The binder covers a surface of a nucleotidyltransferase domain-containing protein where a helix, bearing exposed hydrophobic side chains, lies beside the edge of a β-sheet. Charged residues border both. Every structure and binding effect described here is a computer prediction, not a measurement.

Target sequence: MGTWETIRKIYEKKREEREELRRRMIRKVLKALDRLSENVEFEEAVIFGSIVKPFCFTELSDVDVAFKGLERDKLFYAAAFLSDEIGRDVDVVELESIRFADRITREGLRWRRGSSC

Starting nanobody: DVQLVESGGGSVQAGGSLRLSCAASGKTSNIWAMGWFRQAPGKEREGVAAGYVSDGSTYYADSVKGRFTVSLDNAENTVYLQMNSLKPEDTALYYCAALINPSPDPDVLYLRLYWGQGTQVTVSS

This is the structural model for those sequences.
């Protein structure tokens, strides 16, 4: 087996490992949102950014979550809760305040109560 | 790009007082909120108090209302926690946290969370 075949196998393995990380993290975030919803009211949550793009999520990537109908005095708690649950830095977004809310909703992964199985 | 440094922790007897402070440095031009969380051994981290820059409002956990006071010094990018009437149940590692809005539009809430390293508070009976 040639040197190029060996390099290709290493590359393909790293790509698949990245996808496994991404998929595991999505499951963690959905479960964390289920738990958050037990104590905090919100209408919608959407996971977006690199985590919902195949092969774009790495160990260094932040997790992005957008909320609709979350009281502003709960944004701090929500961000902290999610960060603790998933073990990673989290950015929180208020859907009502952003001009690109439709794109986030269209391109992101919508949370459904109980989606983590 | 943002660092939070807590100080003011220590040991006191029940009924005593402590004042925690936390200074933010780095890219701090758009701090939206600063606050305090705590974690006791074997327990989940919980929110203690928060201050919001935009309207000056504050939030307190029920367990600390009337005993703790959070305040913000926006000019110094510093949050304080005045802790009075301390109880052994208040023993925990206290973390400073900040939500910072990197957006140049203050009406757009896209908030990034930052944590400090924590400062220990121990209340003996």
């Amino acid at each position: 087996m040639g040197t190029w075949e060996t390099i290709r196998k290493i590359y393909e393995k790293k790509r698949e490992e990245r996808e496994e990380l991404r998929r595991r993290m999505i499951r963690k975030v959905l479960k964390a949102l289920d738990r958050l919803s037990e104590n905090v009211e919100f209408e919608e949550a959407v996971i977006f950014g690199s985590i919902v793009k195949p092969f774009c999520f790495t160990e260094l990537s932040d997790v992005d979550v957008a909320f609709k109908g979350l009281e502003r005095d709960k944004l701090f708690y929500a961000a902290a809760f999610l960060s603790d649950e998933i073990g990673r830095d989290v950015d929180v977004v208020e859907l009502e305040s952003i001009r690109f809310a439709d794109r986030i909703t269209r391109e992101g992964l919508r949370w459904r109560r109980g989606s983590s199985c | 790009d943002v660092q939070l440094v807590e100080s003011g922790g220590g040991s006191v007897q029940a009924g005593g007082s402590l004042r925690l402070s936390c200074a933010a440095s780095g890219k701090t031009s758009n701090i939206w909120a600063m606050g305090w969380f705590r974690q006791a051994p074997g327990k989940e981290r919980e929110g203690v108090a928060a201050g919001y820059v935009s309207d000056g409002s504050t939030y307190y956990a029920d367990s600390v209302k009337g005993r703790f006071t959070v305040s913000l010094d926006n000019a110094e990018n510093t949050v304080y926690l005045q802790m009075n009437s301390l109880k052994p149940e208040d023993t925990a590692l206290y973390y400073c946290a900040a939500l910072i809005n990197p957006s140049p539009d203050p009406d757009v809430l896209y908030l990034r969370l930052y944590w400090g390293q924590g400062t220990q508070v121990t209340v003996s009976s």

Residues are numbered sequentially along each chain, without an antibody numbering scheme, and all changes are in the binder. At the start, binder A33, F37, A50, A97, L99 and L113 surround F76 on the target helix. In CDR3, the main chain of L109 and L111 hydrogen-bonds to that of target E94 and V92, pairing like an extra strand. Binder R112 forms salt bridges with target D62 and D91, while framework residues E44 and R45 pair with target R35 and D84.

For D107L+L109V+Y110T, the predicted outcome is a large loss of binding. The variant has no reliable pose. In the starting CDR3, D107 only grazes target S97, but L109 rests on target R72 and E94, and Y110 covers target F48, D91 and V93 while hydrogen-bonding to D64. Shortening both side chains probably strips support from the paired strand, although the changes cannot be judged separately.

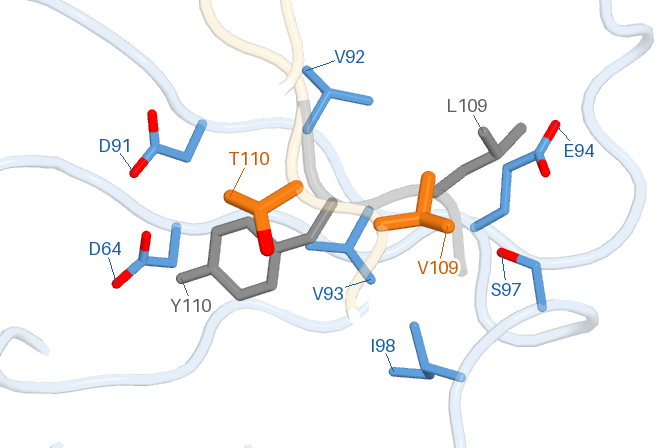
L109V and Y110T near target D64, D91, V93 and E94, with old side chains gray, new ones orange and target residues blue. Throughout, dashed lines are the polar contacts of just the one model drawn; the text counts only contacts that most of the models share.

W32Y+Y52F+V108S greatly weakens predicted binding, leaving no dependable pose. W32 in CDR1 originally lies against target R72 and L75, and V108 in CDR3 hardly reaches the target. Y52 in CDR2 hydrogen-bonds to the backbone of target D73. Phenylalanine lacks the hydroxyl for that bond, which is one possible cause.

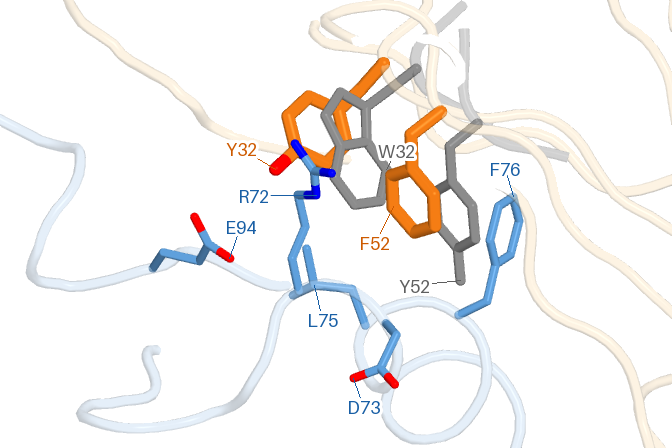
Y52F and W32Y near target R72, D73, L75 and F76.

With Y59T+A97L+L99F in place, the binder is expected to bind far worse. Its position on the target becomes uncertain. Y59 in CDR2 has no lasting contact to lose, whereas A97 and L99 in CDR3 both touch target F76, and L99 also meets L75. Enlarging both may crowd the hollow that receives the target's ring.

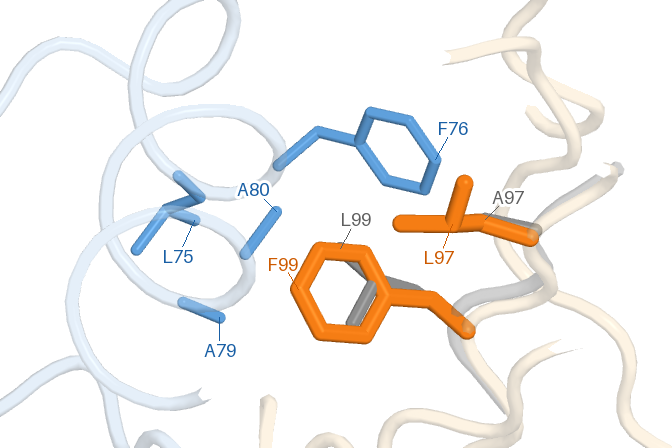
L99F and A97L near target L75, F76, A79 and A80.

The L111F substitution sharply reduces predicted affinity, and no convincing pose emerges. Binder L111 both packs against target V92 and pairs with its backbone. Since this change stands alone, it suggests that a broad, rigid ring suits this strand position less well than leucine.

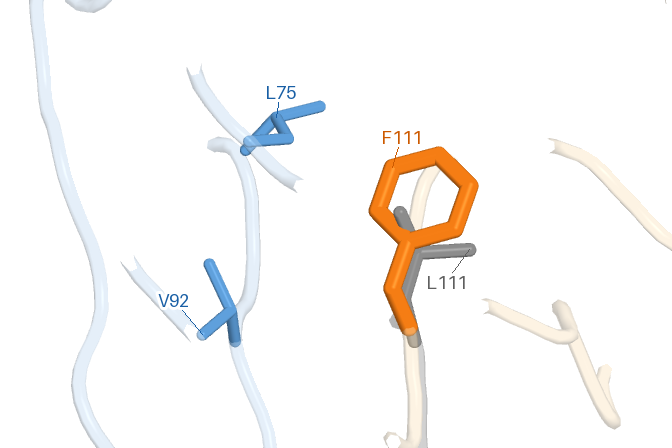
L111F near target L75 and V92.

The modelled result of W32V+G35I+A50W is a loss of binding. The binder moves to a different site: V32 meets target Y11, I35 meets I7, and W50 meets T3 and I7. Since G35 in CDR1 and A50 in CDR2 originally sit by target F76, their bulky replacements may leave that ring too little room.

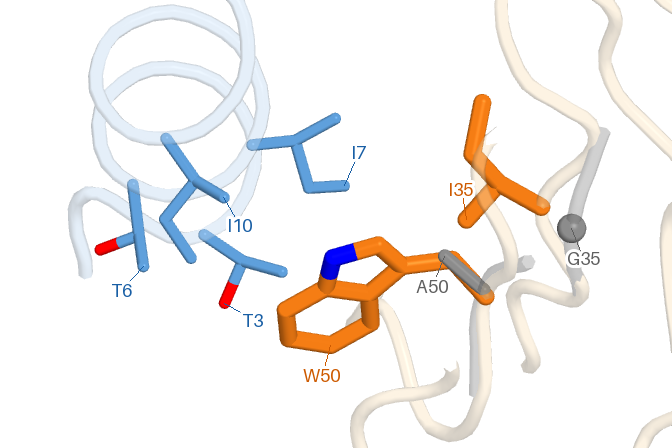
A50W and G35I near target T3, T6, I7 and I10, with the old binder laid onto the new pose.

W32F greatly strengthens predicted binding. The smaller CDR1 ring keeps its contact with target L75 and gives up R72. Elsewhere, binder F37 reaches target Y77, and binder Y52 adds a hydrogen bond to the backbone of target F76. A compact, wholly nonpolar ring appears to let the binder settle better against the helix. This variant becomes the best design so far, and the next changes are made on it.

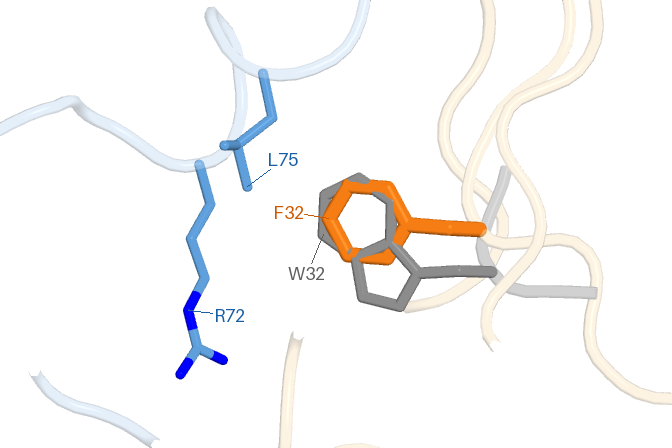
W32F near target R72 and L75.

With A33V+Y52F+V108S added, the binder is predicted to bind much worse and has no reliable pose. A33 in CDR1 had touched target F76, and Y52 had hydrogen-bonded to the backbone of target D73 and F76. Y52F and V108S have now appeared together in both this variant and an earlier unfavorable one. Of the pair, Y52F disturbs the more substantial contacts.

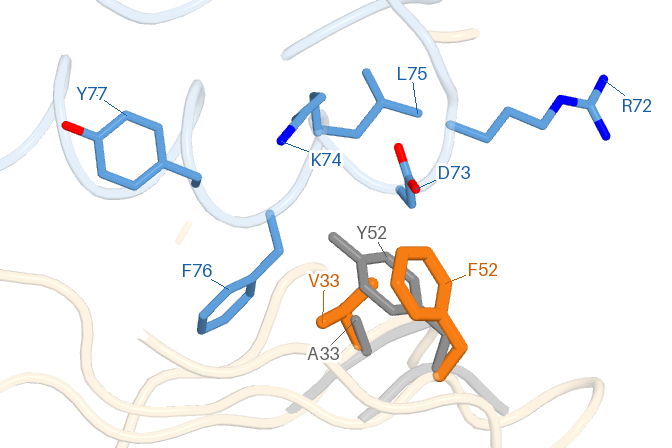
Y52F and A33V near target D73, L75 and F76, with the variant laid onto the earlier pose.

The A50V+Y52R+Y110R substitutions markedly reduce predicted affinity. V50 still touches target F76, but R52 only brushes target R72 and D73, without tyrosine's hydrogen bonds. R110 forms salt bridges with target D64 and D91 yet loses the packing on F48 and F100. Even with a further bridge from binder D107 to target R99, charge pairing apparently cannot make up for the lost packing and hydrogen bonds.

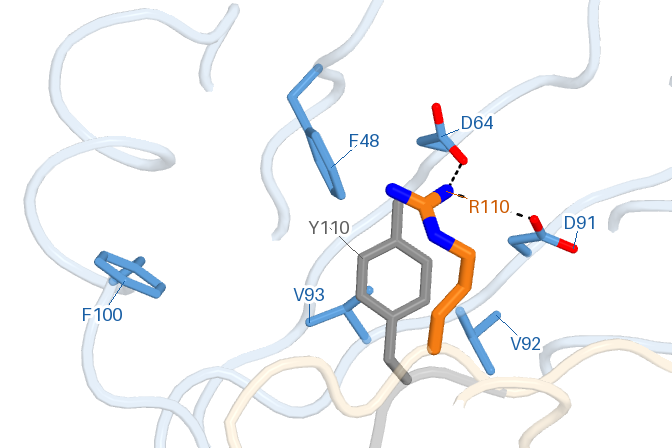
Y110R near target F48, D64, D91 and F100.

For M34F+L99F+L109V, the computed outcome is a large loss, with no trustworthy pose. M34 in CDR1 barely reaches target F76. L99, however, bridges helix and sheet by touching target L75, F76 and V92, and L109 supports the paired strand. Replacing either leucine could upset the fit.

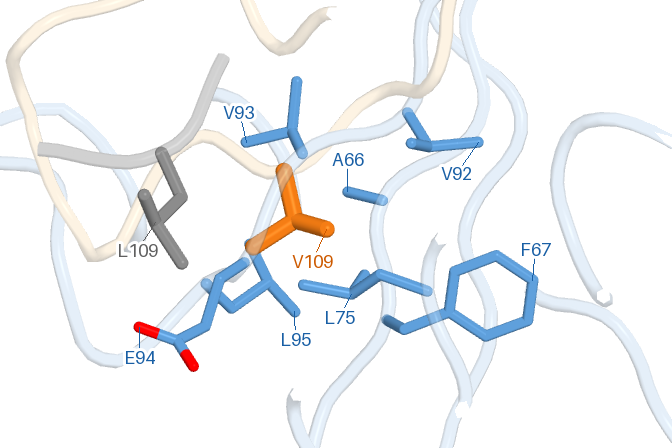
L109V near target L75, V92 and E94, with the variant laid onto the earlier pose.

A33T+G35P+Y52V weakens predicted binding severely, and the pose is again uncertain. All three positions had bordered target F76. Valine cannot make the hydrogen bonds of Y52, threonine brings a polar group toward the ring, and proline may distort the binder's own strand.

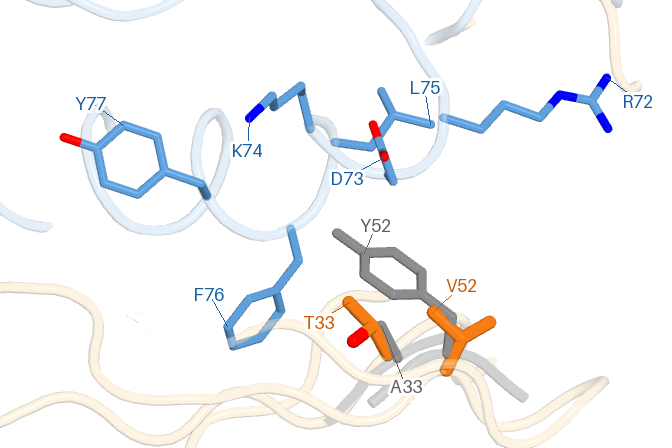
Y52V and A33T near target D73, L75 and F76, with the variant laid onto the earlier pose.

With S29D in place, the binder is expected to bind about as well as before. Neither side chain at this CDR1 position makes steady contact with the target, so the added charge has no evident partner. The change is not kept.

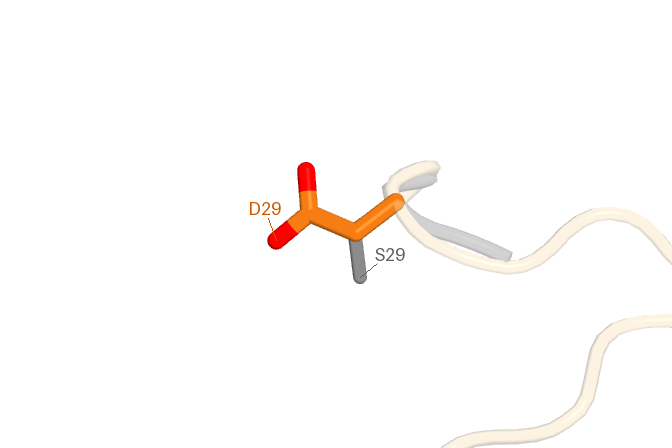
S29D, with no target residue close enough to draw.

The G35L+L99F+Y110S substitutions strongly reduce predicted affinity and leave no credible pose. Leucine and phenylalanine add bulk beside target F76, while serine removes the ring that covered target F48, V93 and F100. Crowding at the helix and lost packing at the sheet may both contribute.

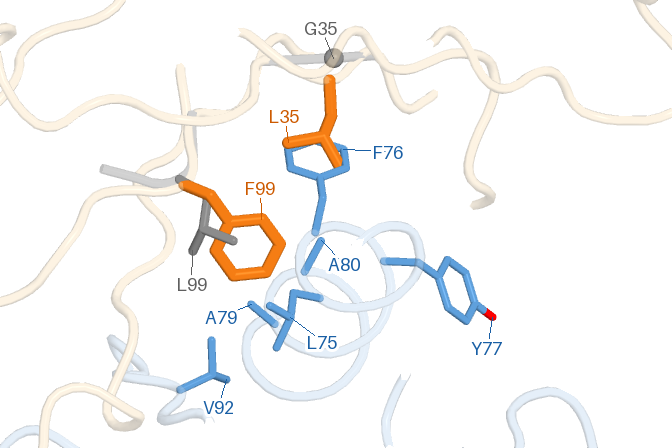
L99F and G35L near target L75, F76 and V92, with the variant laid onto the earlier pose.

The predicted outcome of A50S+L109I+L111F is a large loss. S50 still touches target F76, and F111 keeps its packing and backbone bond with target V92, so a ring can be accommodated there. I109, however, loses leucine's packing and its hydrogen bonds to target E94 and S97, and binder Y110 loses its bond to target D64. Branching close to the backbone at position 109 may disturb the strand, which would also fit the L109V variants.

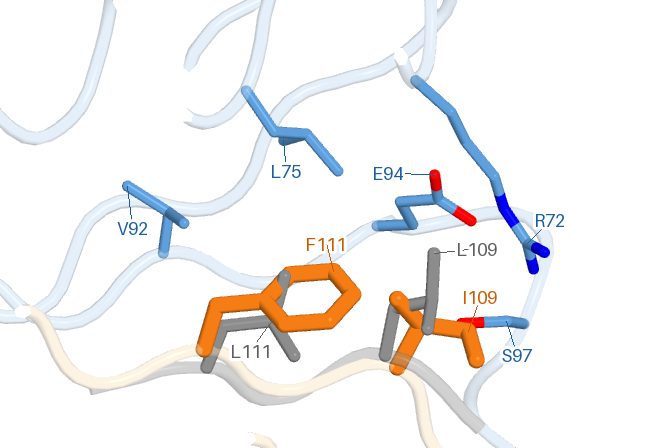
L109I and L111F near target R72, V92, E94 and S97.

D55T+D107S+V108S strengthens predicted binding. Position 55 in CDR2 stays clear of the target, and the CDR3 serines only skim target S97 and I98, so the contacts do not explain the gain. Because V108S is tolerated here, suspicion for the earlier losses falls more heavily on Y52F. This is now the best design so far.

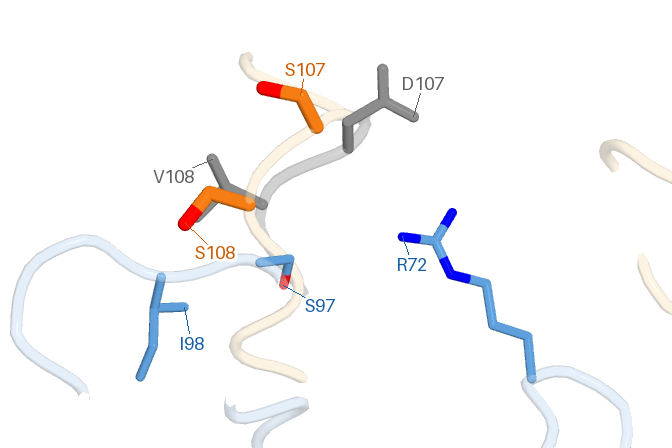
V108S and D107S near target R72, S97 and I98.

With A33V+P102L+S103L added, the binder is expected to bind better. V33 packs on target F76, as alanine did, and the new CDR3 leucines lightly touch target D91 and I98. Binder S108 gains a hydrogen bond to the backbone of target S97, and binder L111 reaches target L75. Binder Y52 loses its contacts with target F76, and L113 its contact with A80. A small shift in seating may explain the net gain, though no single change can be credited. All three are carried forward.

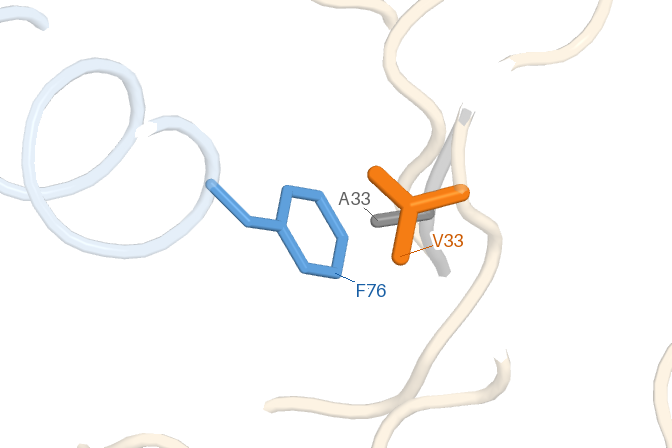
A33V beside target F76.

The S108N substitution is roughly neutral for predicted affinity. Asparagine trades the hydrogen bond to the backbone of target S97 for one to that of R99, and packs on target I98, while binder L111 loses touch with target L75. The exchanges seem to balance, and serine stays.

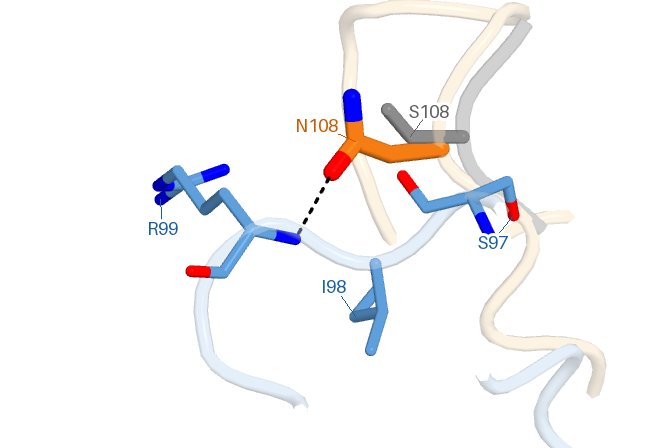
S108N near target S97, I98 and R99.

For A98I+S108Y+L109K, the modelled outcome is a large loss. Binder I98, like the alanine before it, barely reaches target F76, and Y108 lies against target residues 97 to 99. K109 keeps its backbone hydrogen bonds but brings a positive charge close to target R72. Binder L99 and L111 lose their packing on target V92, and L113 its backbone bond to V90. Repulsion and a loosened strand are plausible causes.

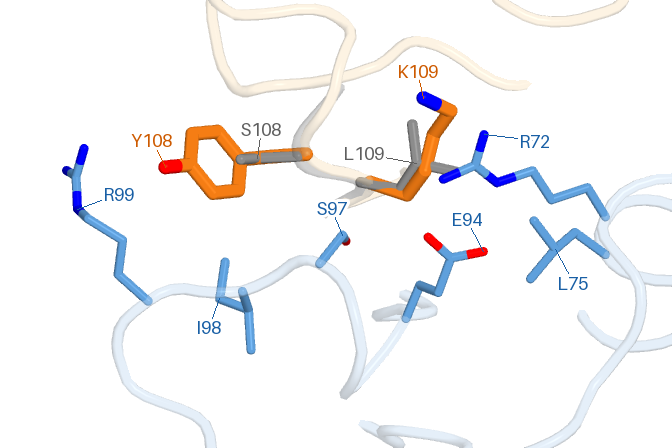
L109K and S108Y near target R72, E94, S97 and I98.

The best design overall therefore carries W32F+A33V+D55T+P102L+S103L+D107S+V108S. It is predicted to bind far better than the starting nanobody, with a confidently modelled interface.

Final sequence: DVQLVESGGGSVQAGGSLRLSCAASGKTSNIFVMGWFRQAPGKEREGVAAGYVSTGSTYYADSVKGRFTVSLDNAENTVYLQMNSLKPEDTALYYCAALINLLPDPSSLYLRLYWGQGTQVTVSS

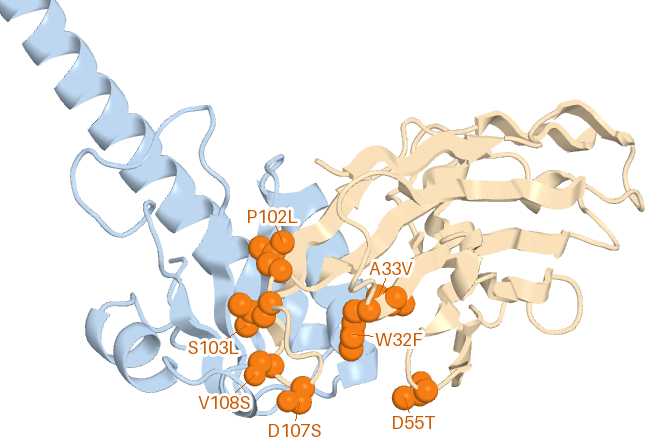
The final complex, with the target pale blue, the binder pale orange and the changed side chains as orange spheres.

The predictions favor a binder that cups target F76 while pairing a strand with target V90, V92 and E94. At the helix, they prefer phenylalanine at binder position 32, tyrosine at 52 for its bond to target D73, and leucine at 99. Positions 35, 50 and 97 fare best small, while 33 accepts valine. Along the sheet, they favor leucine at 109 and 111, tyrosine at 110, and a small polar residue at 108. The salt bridges of binder E44, R45 and R112 persist, though no variant tests them. The things to avoid, inferred mostly from combined changes, are bulk around target F76, loss of either tyrosine, a ring at 111, and β-branching or positive charge at 109.